The starting design is a 78-residue helical minibinder that lies against a mostly helical surface of a tetratricopeptide repeat protein from Micromonospora. The target sequence used here may be just one domain of that protein.

Target: MPLSASQLLTKALHLLDRGDIEGGETLLRQAAGSSAETADSVTAVTALCCLGELLVQQGRRTEAVETLRSCLAVPLPDDLAEVCAAERATARQHLADLA

Starting design: SGLSQEEKEKIADEVVEIVKKLANEDSQKVVAIVAKIVGQDPDAIKVVVEKLKEALEEEPTDVLSAVLGFFEARALRQ

Structure prediction before any mutation:
Amino acid sequence: MPLSASQLLTKALHLLDRGDIEGGETLLRQAAGSSAETADSVTAVTALCCLGELLVQQGRRTEAVETLRSCLAVPLPDDLAEVCAAERATARQHLADLA
Amino acid sequence: SGLSQEEKEKIADEVVEIVKKLANEDSQKVVAIVAKIVGQDPDAIKVVVEKLKEALEEEPTDVLSAVLGFFEARALRQ
Repeated sequence: MPLSASQLLTKALHLLDRGDIEGGETLLRQAAGSSAETADSVTAVTALCCLGELLVQQGRRTEAVETLRSCLAVPLPDDLAEVCAAERATARQHLADLA
Repeated sequence: SGLSQEEKEKIADEVVEIVKKLANEDSQKVVAIVAKIVGQDPDAIKVVVEKLKEALEEEPTDVLSAVLGFFEARALRQ
């Protein structure tokens, strides 16, 4: 049974916490892709926000902008938009800082 | 916030109980419910993450993974 998008996200965060940055990035990208395929919008926003922040920290400006814009583009029903408001605000702040 | 350690533990225990009770529900719905309970307090979020990690090790479910991923991501941004 393949890992769900949220399981990929949790595993990515575990790797990042242990200092495995490359592994964490790989799994964040997989979580973002899986969540888009399964319409798991909360996981998509969460994974893309984390990936965008990682890319900012690494100085990967072009990839970071693209990823953070993708985070803001995730379609969210009104109730989920409220739930993810902090993530979207973080993405907007990073994009403003990168401008 | 000004939440005591006891209050933060109580919030985290409530979250774990809800996640276990609603393990067969839509994970996005459960995230929405528990996000309102936990709020934005960074210290409460950390306690919630710790208890969710323990719960995941005991009985992994898709809902638990979704809730943990959501809050753990927030904890790392703090």

Every structure and outcome below comes from computation, so the effects on binding are plausible estimates rather than measurements.

The binder's helix 4 supplies most of the interface. Its S65 sits against target S6 and Q7, L68 against target T10, and E72 and L76 against target L13, while F70 covers target V42 and V83. Further along, R74 and R77 both form salt bridges with target E87. From helix 2, binder Q28 reaches the target around D40, S41 and V42. Each candidate is made from the current lead and compared with it, and the starting design is the first lead.

The first candidate, L56M, changes a helix 3 leucine that has no lasting contact with the target. Predicted affinity is essentially unchanged. The methionine also stays clear of the target, which probably explains why this swap of hydrophobic side chains matters so little. Elsewhere, binder S65 trades its packing against target S6 for hydrogen bonds to S6 and the Q7 backbone. The mutation is not kept.

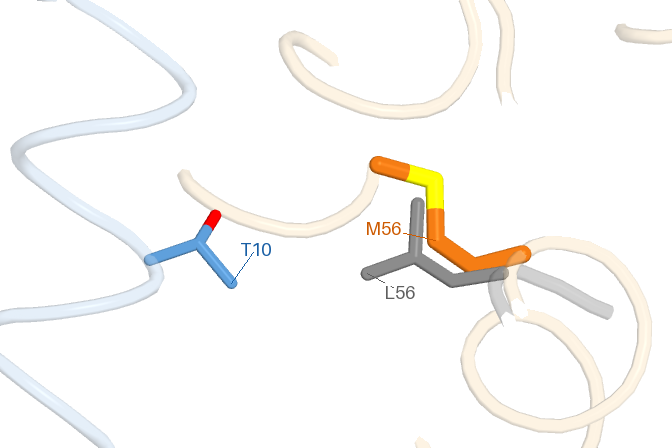
L56M is shown with target T10, with the old side chain in gray, the new one in orange and the target residue in blue. These views use one predicted model apiece and draw its polar contacts as dashes; a bond that most other predictions lack is treated as absent in the text.

I33K/V34A/K53I/E72S alters three positions in helices 2 and 3 that lie off the interface, along with E72, which rests on target L13. The candidate scores about level with the current lead and is set aside. The first three positions remain out of contact, the short S72 only grazes L13, and the backbone of binder G69 gains a hydrogen bond to target T10. The glutamate's contact seems dispensable, although the new bond could mask a small loss.

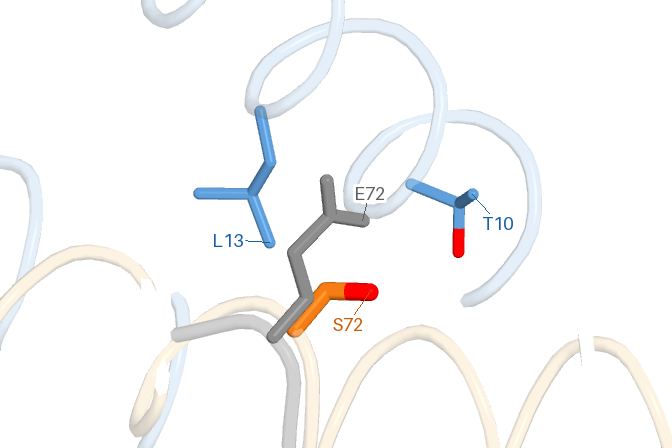
Binder mutation E72S is shown with target T10 and L13.

Next comes Q28L/D62Q/F70Y/R74Q. In the current lead, Q28 hydrogen-bonds to the backbone of target S41 and V42, and D62 brushes target S4, S6 and Q7. F70 lies on target V42 and V83, and R74 bonds to both target E87 and the V83 backbone. Computed binding goes down sharply. The binder can no longer be placed on the target with confidence, so its new contacts are unknown. A leucine side chain cannot hydrogen-bond and glutamine lacks arginine's charge, so lost polar anchors are a plausible cause, but no one mutation can be singled out.

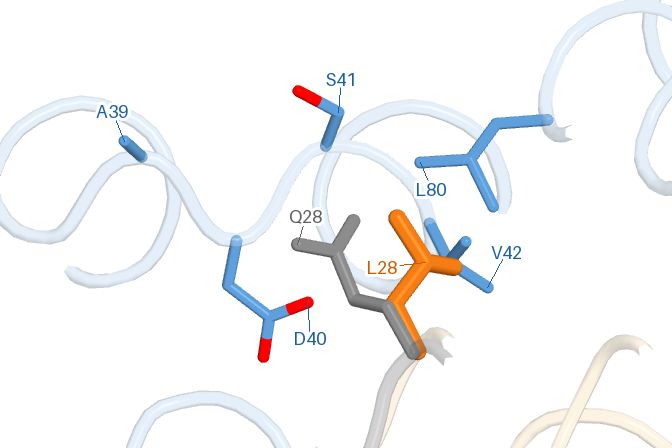
Q28L is shown with the variant laid onto the earlier design's pose, beside target A39, D40, S41, V42 and L80.

V31I/L68E/F70Y/R74Y replaces F70 and R74 together with V31, which skims target V42 and V83, and L68, which leans on target T10. This set is expected to reduce affinity greatly. Y70 still covers both valines and I31 stays in light contact with V83, but E68 leaves T10 and Y74 hardly reaches target E87. Binder R77 also stops packing against target E53. Losing the salt bridge and backbone hydrogen bond of R74 may account for much of the drop, though the other mutations could contribute.

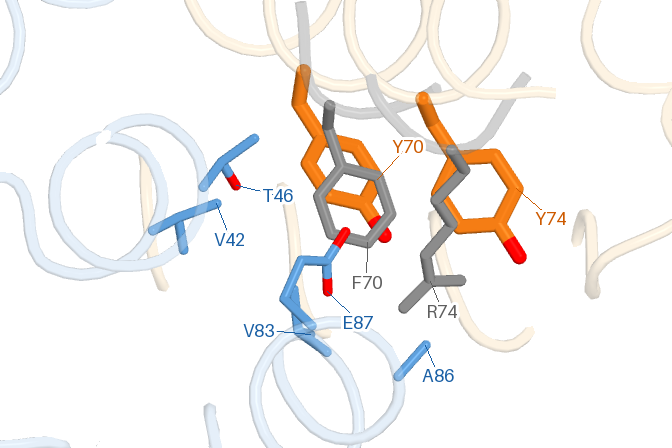
F70Y and R74Y are shown with target V42, T46, V83, A86 and E87.

Q28W acts alone on the glutamine that nestles against target D40, V42 and L80 while bonding to the S41 and V42 backbone. Predicted affinity decreases steeply. Of those contacts, tryptophan keeps only the one with L80. The site appears to call for a slim polar side chain that can pair with exposed backbone, and a large ring system offers no adequate substitute.

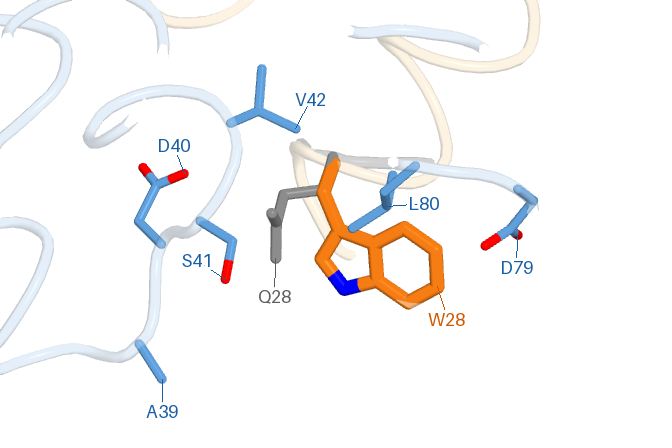
Q28W is shown among target D40, S41, V42, D79 and L80.

R77H replaces the arginine near the end of helix 4, which lies along target C49, E53 and E87 and forms a salt bridge with E87. The candidate scores below the current lead. Histidine hydrogen-bonds to E53 and touches target T90, but gives up C49 and E87. Being shorter and mostly uncharged, it probably complements this acidic patch less well than arginine does.

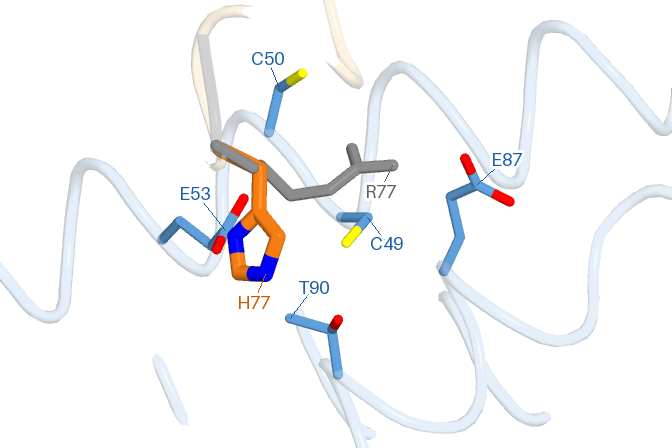
R77H is shown with target C49, C50, E53, E87 and T90.

In a binder loop, Q40P changes a glutamine that has only glancing contact with target A86. Computed binding holds steady, and the current lead stays. Proline makes no persistent contact with the target. The loop seems to accept the more rigid residue, and the touch on A86 was probably worth little.

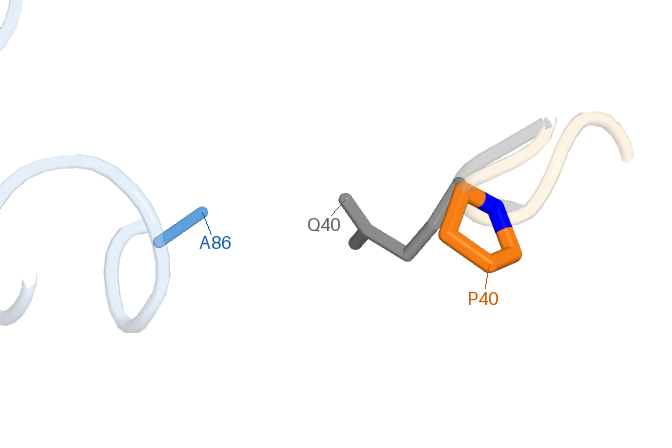
Q40P is shown near target A86.

A35L enlarges a helix 2 alanine that only just reaches target V83. Predicted affinity increases. Leucine now sits firmly against V83, a residue that binder F70 also contacts, and the likely benefit is fuller burial of this hydrophobic spot. As the only mutation, A35L earns the credit, and this candidate becomes the current lead.

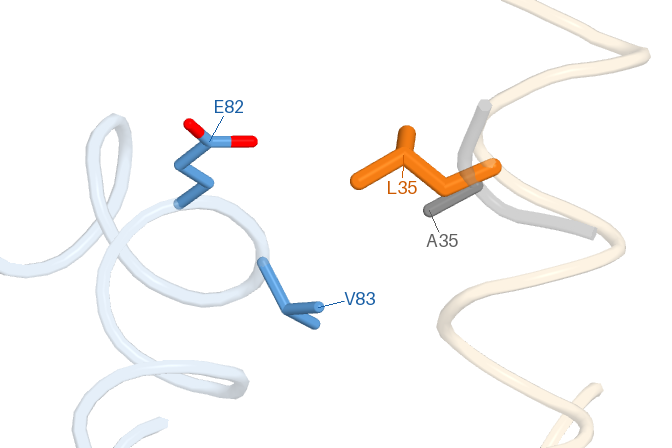
A35L is shown beside target E82 and V83.

On that background comes V19T/S65N/G69A/L76Y. V19, in helix 1, is off the interface. In helix 4, S65 meets target S6 and Q7, G69 lies loosely over target L9, T10, L13 and T46, and L76 rests on target L13. Computed binding goes up. The new methyl group of A69 fits against target S6 and L9, and Y76 spreads across target L13, L16 and D17. N65 keeps the Q7 contact, T19 remains away from the target, and binder L68 eases off T10. Added packing at 69 and 76 is the likeliest explanation, but the effects are not separated. All four mutations join A35L in the current lead.

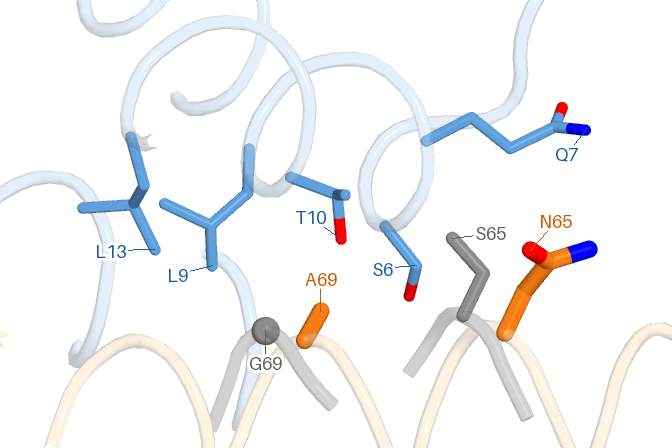
G69A and S65N are shown with target S6, Q7, L9, T10 and L13.

L68Y/A69S/F70V/R74N falls entirely within helix 4. At this stage L68 grazes target T10, A69 contacts target S6 and L9, F70 covers target V42 and V83, and R74 holds target E87 and the V83 backbone. The candidate scores far below the current lead. Y68 settles on T10 and binder N65 gains hydrogen bonds to S6 and T10, but S69 retains only L9, and the shorter V70 and N74 scarcely reach the target. Binder Y76 also loses target L13, and R77 loses a salt bridge that it makes with target E53 in the current lead. The gains early in the helix apparently cannot offset the losses from position 70 onward.

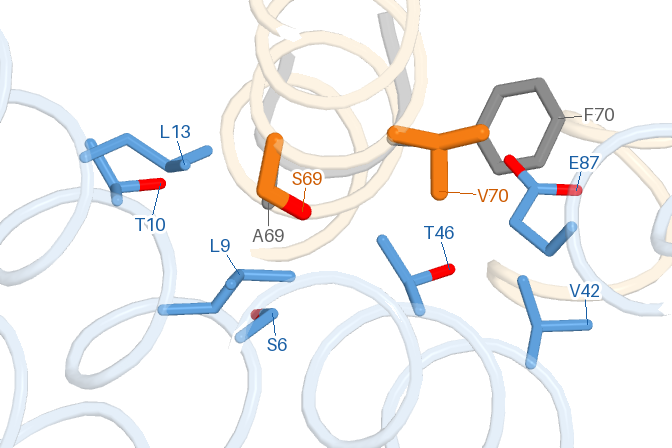
A69S and F70V are shown with target S6, L9, T10, L13, V42, T46 and E87.

In L35M/A66Q/E72Q/R74Q, the outgoing residues are L35 on target V83, A66 at the edge of target S6, E72 on target L13, and R74 with its links to target E87 and V83. A large decrease in predicted affinity follows. M35 and Q72 keep their predecessors' partners, and Q66 adds hydrogen bonds to target D40 and T43. Q74 still hydrogen-bonds to E87, but both the charge pairing and the bond to the V83 backbone are gone. That is the clearest loss among the four, suggesting that a neutral amide cannot stand in for this arginine.

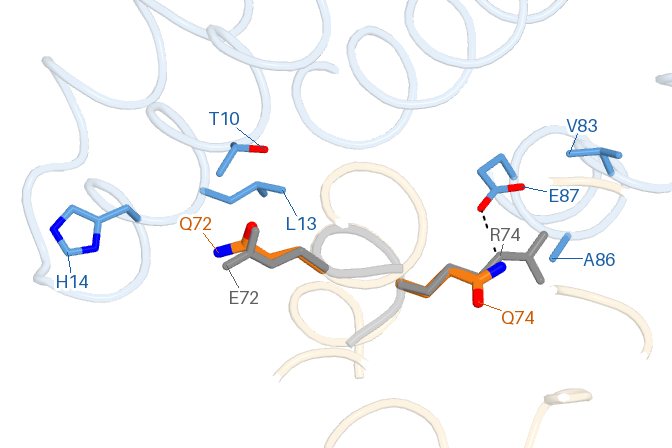
E72Q and R74Q are shown with target T10, L13, H14, V83, A86 and E87.

A66G/A69N/E72S/R74F changes the two alanines near target S6, the glutamate on target L13 and the arginine paired with target E87. The combination is expected to reduce affinity. G66 and S72 keep much the same contacts, and N69 hydrogen-bonds to target S6 and T10, while F74 merely brushes target A86 and E87. Elsewhere, binder K53 gains a salt bridge to target D17, but Y76 slips off L13 and R77 loses its bridge to target E53. The new polar contacts may cushion the loss of R74, since the decline is milder than in the earlier candidates that replace it.

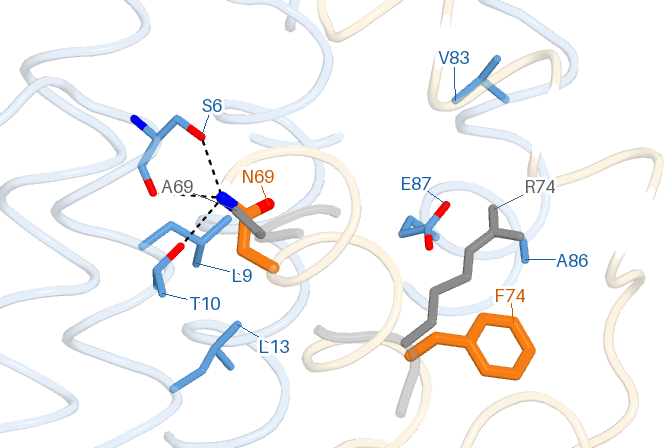
A69N and R74F are shown with target S6, L9, T10, L13, V83, A86 and E87.

K21A trims a helix 1 lysine that does not engage the target. There is no appreciable change in computed binding, and the mutation is not carried forward. Alanine makes no contact either, so the missing charge is probably too remote to matter.

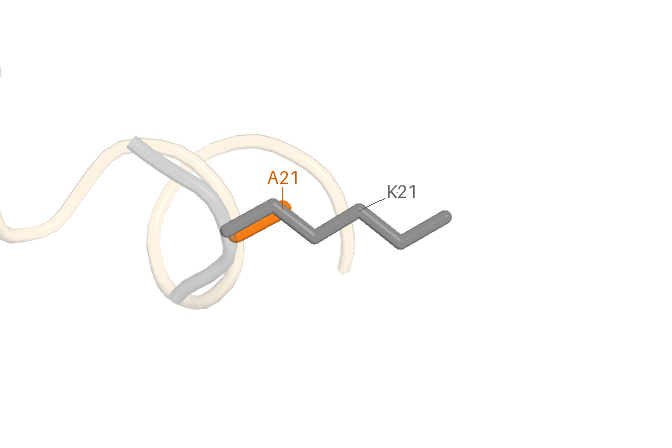
K21A is shown with no target residue close enough to be drawn.

I33E puts an acidic side chain in place of a helix 2 isoleucine that has no stable target contact. It scores on a par with the current lead, which is retained. The glutamate also stays off the target. Together with the earlier candidate containing I33K, this suggests that the interface tolerates either charge here.

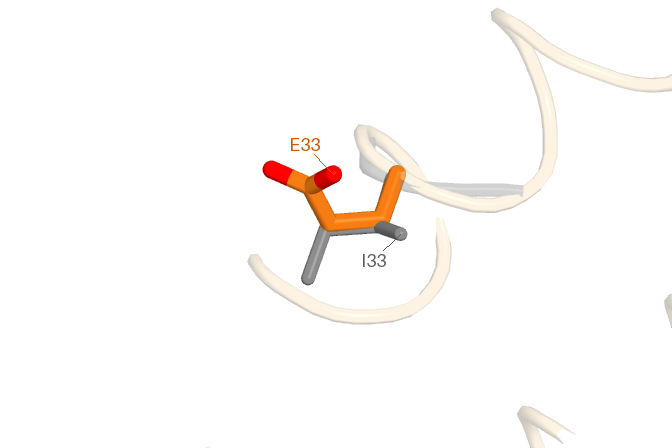
I33E is shown without target residues, as none lies near enough.

A32V/A69S/R74Q/Y76F involves A32, in faint contact with target V83, and A69, against target S6 and L9. It also takes in R74, bridged to target E87, and Y76, spanning target L13, L16 and D17. Computed binding goes down by a wide margin. V32 makes closer contact with V83 and S69 keeps both partners, but F76 loses D17, and Q74 is again left with a hydrogen bond to E87. Every candidate lacking R74 fares worse than its parent, which points to the arginine, although it is never mutated alone.

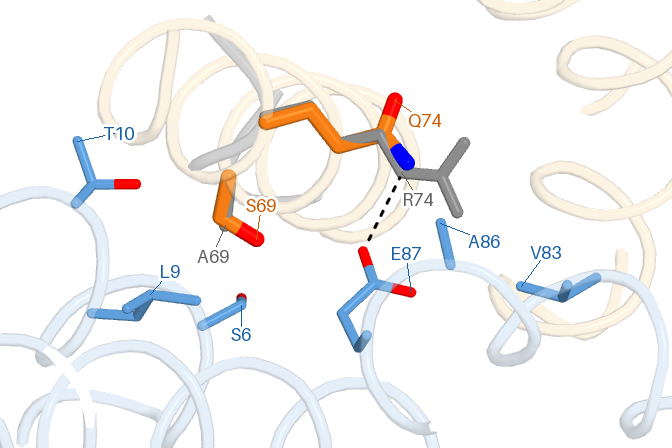
A69S and R74Q are shown with target S6, L9, T10, V83, A86 and E87.

A73Y introduces an aromatic ring where a helix 4 alanine lightly touches target L13, T46 and C50. Predicted affinity stays about the same, so the alanine remains. Tyrosine presses against target L13, T46, C49, C50 and E87 and hydrogen-bonds to E53, but binder R77 loses its packing and salt bridge with E87. The gain and the loss may cancel, showing how filling a space can come at a neighbor's expense.

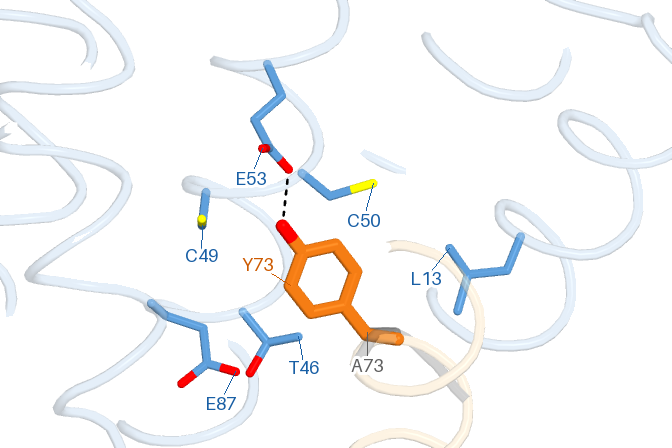
A73Y is shown among target L13, T46, C49, C50, E53 and E87.

The best design overall is the starting sequence with V19T/A35L/S65N/G69A/L76Y. It scores above the start, and its interface is predicted with confidence.

Final design: SGLSQEEKEKIADEVVEITKKLANEDSQKVVAIVLKIVGQDPDAIKVVVEKLKEALEEEPTDVLNAVLAFFEARAYRQ

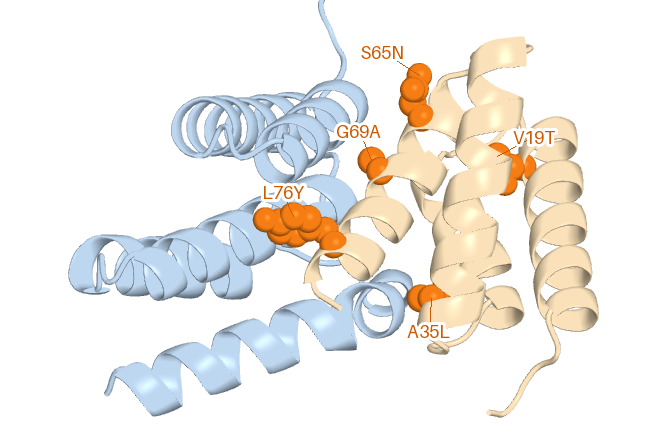
The whole final complex is shown with the target in pale blue, the binder in pale orange and the side chains that differ from the start as orange spheres.

Against this target, the predictions favor hydrophobic cover over V42 and V83, flanked by well-placed polar groups. On one side, glutamine at binder position 28 pairs with the backbone of target S41 and V42. On the other, arginines at 74 and 77 meet the acidic patch of target E87 and E53, with R74 also holding the V83 backbone. Between them, leucine at 35 and phenylalanine at 70 supply the nonpolar surface. Single mutations support the choices at 28, 35 and 77, whereas the case for 70 and 74 rests on combined changes. Alanine at 69, against target S6 and L9, and tyrosine at 76, across target L13, L16 and D17, are favored as part of a group.

The predictions argue against a bulky hydrophobic residue at 28, against uncharged replacements for either arginine and, less certainly, against shrinking F70. Extra hydrogen bonds around target S6 and T10 do not rescue candidates that lack R74, and mutations away from the interface, as at binder positions 21, 33 and 56, leave predicted affinity about where it was.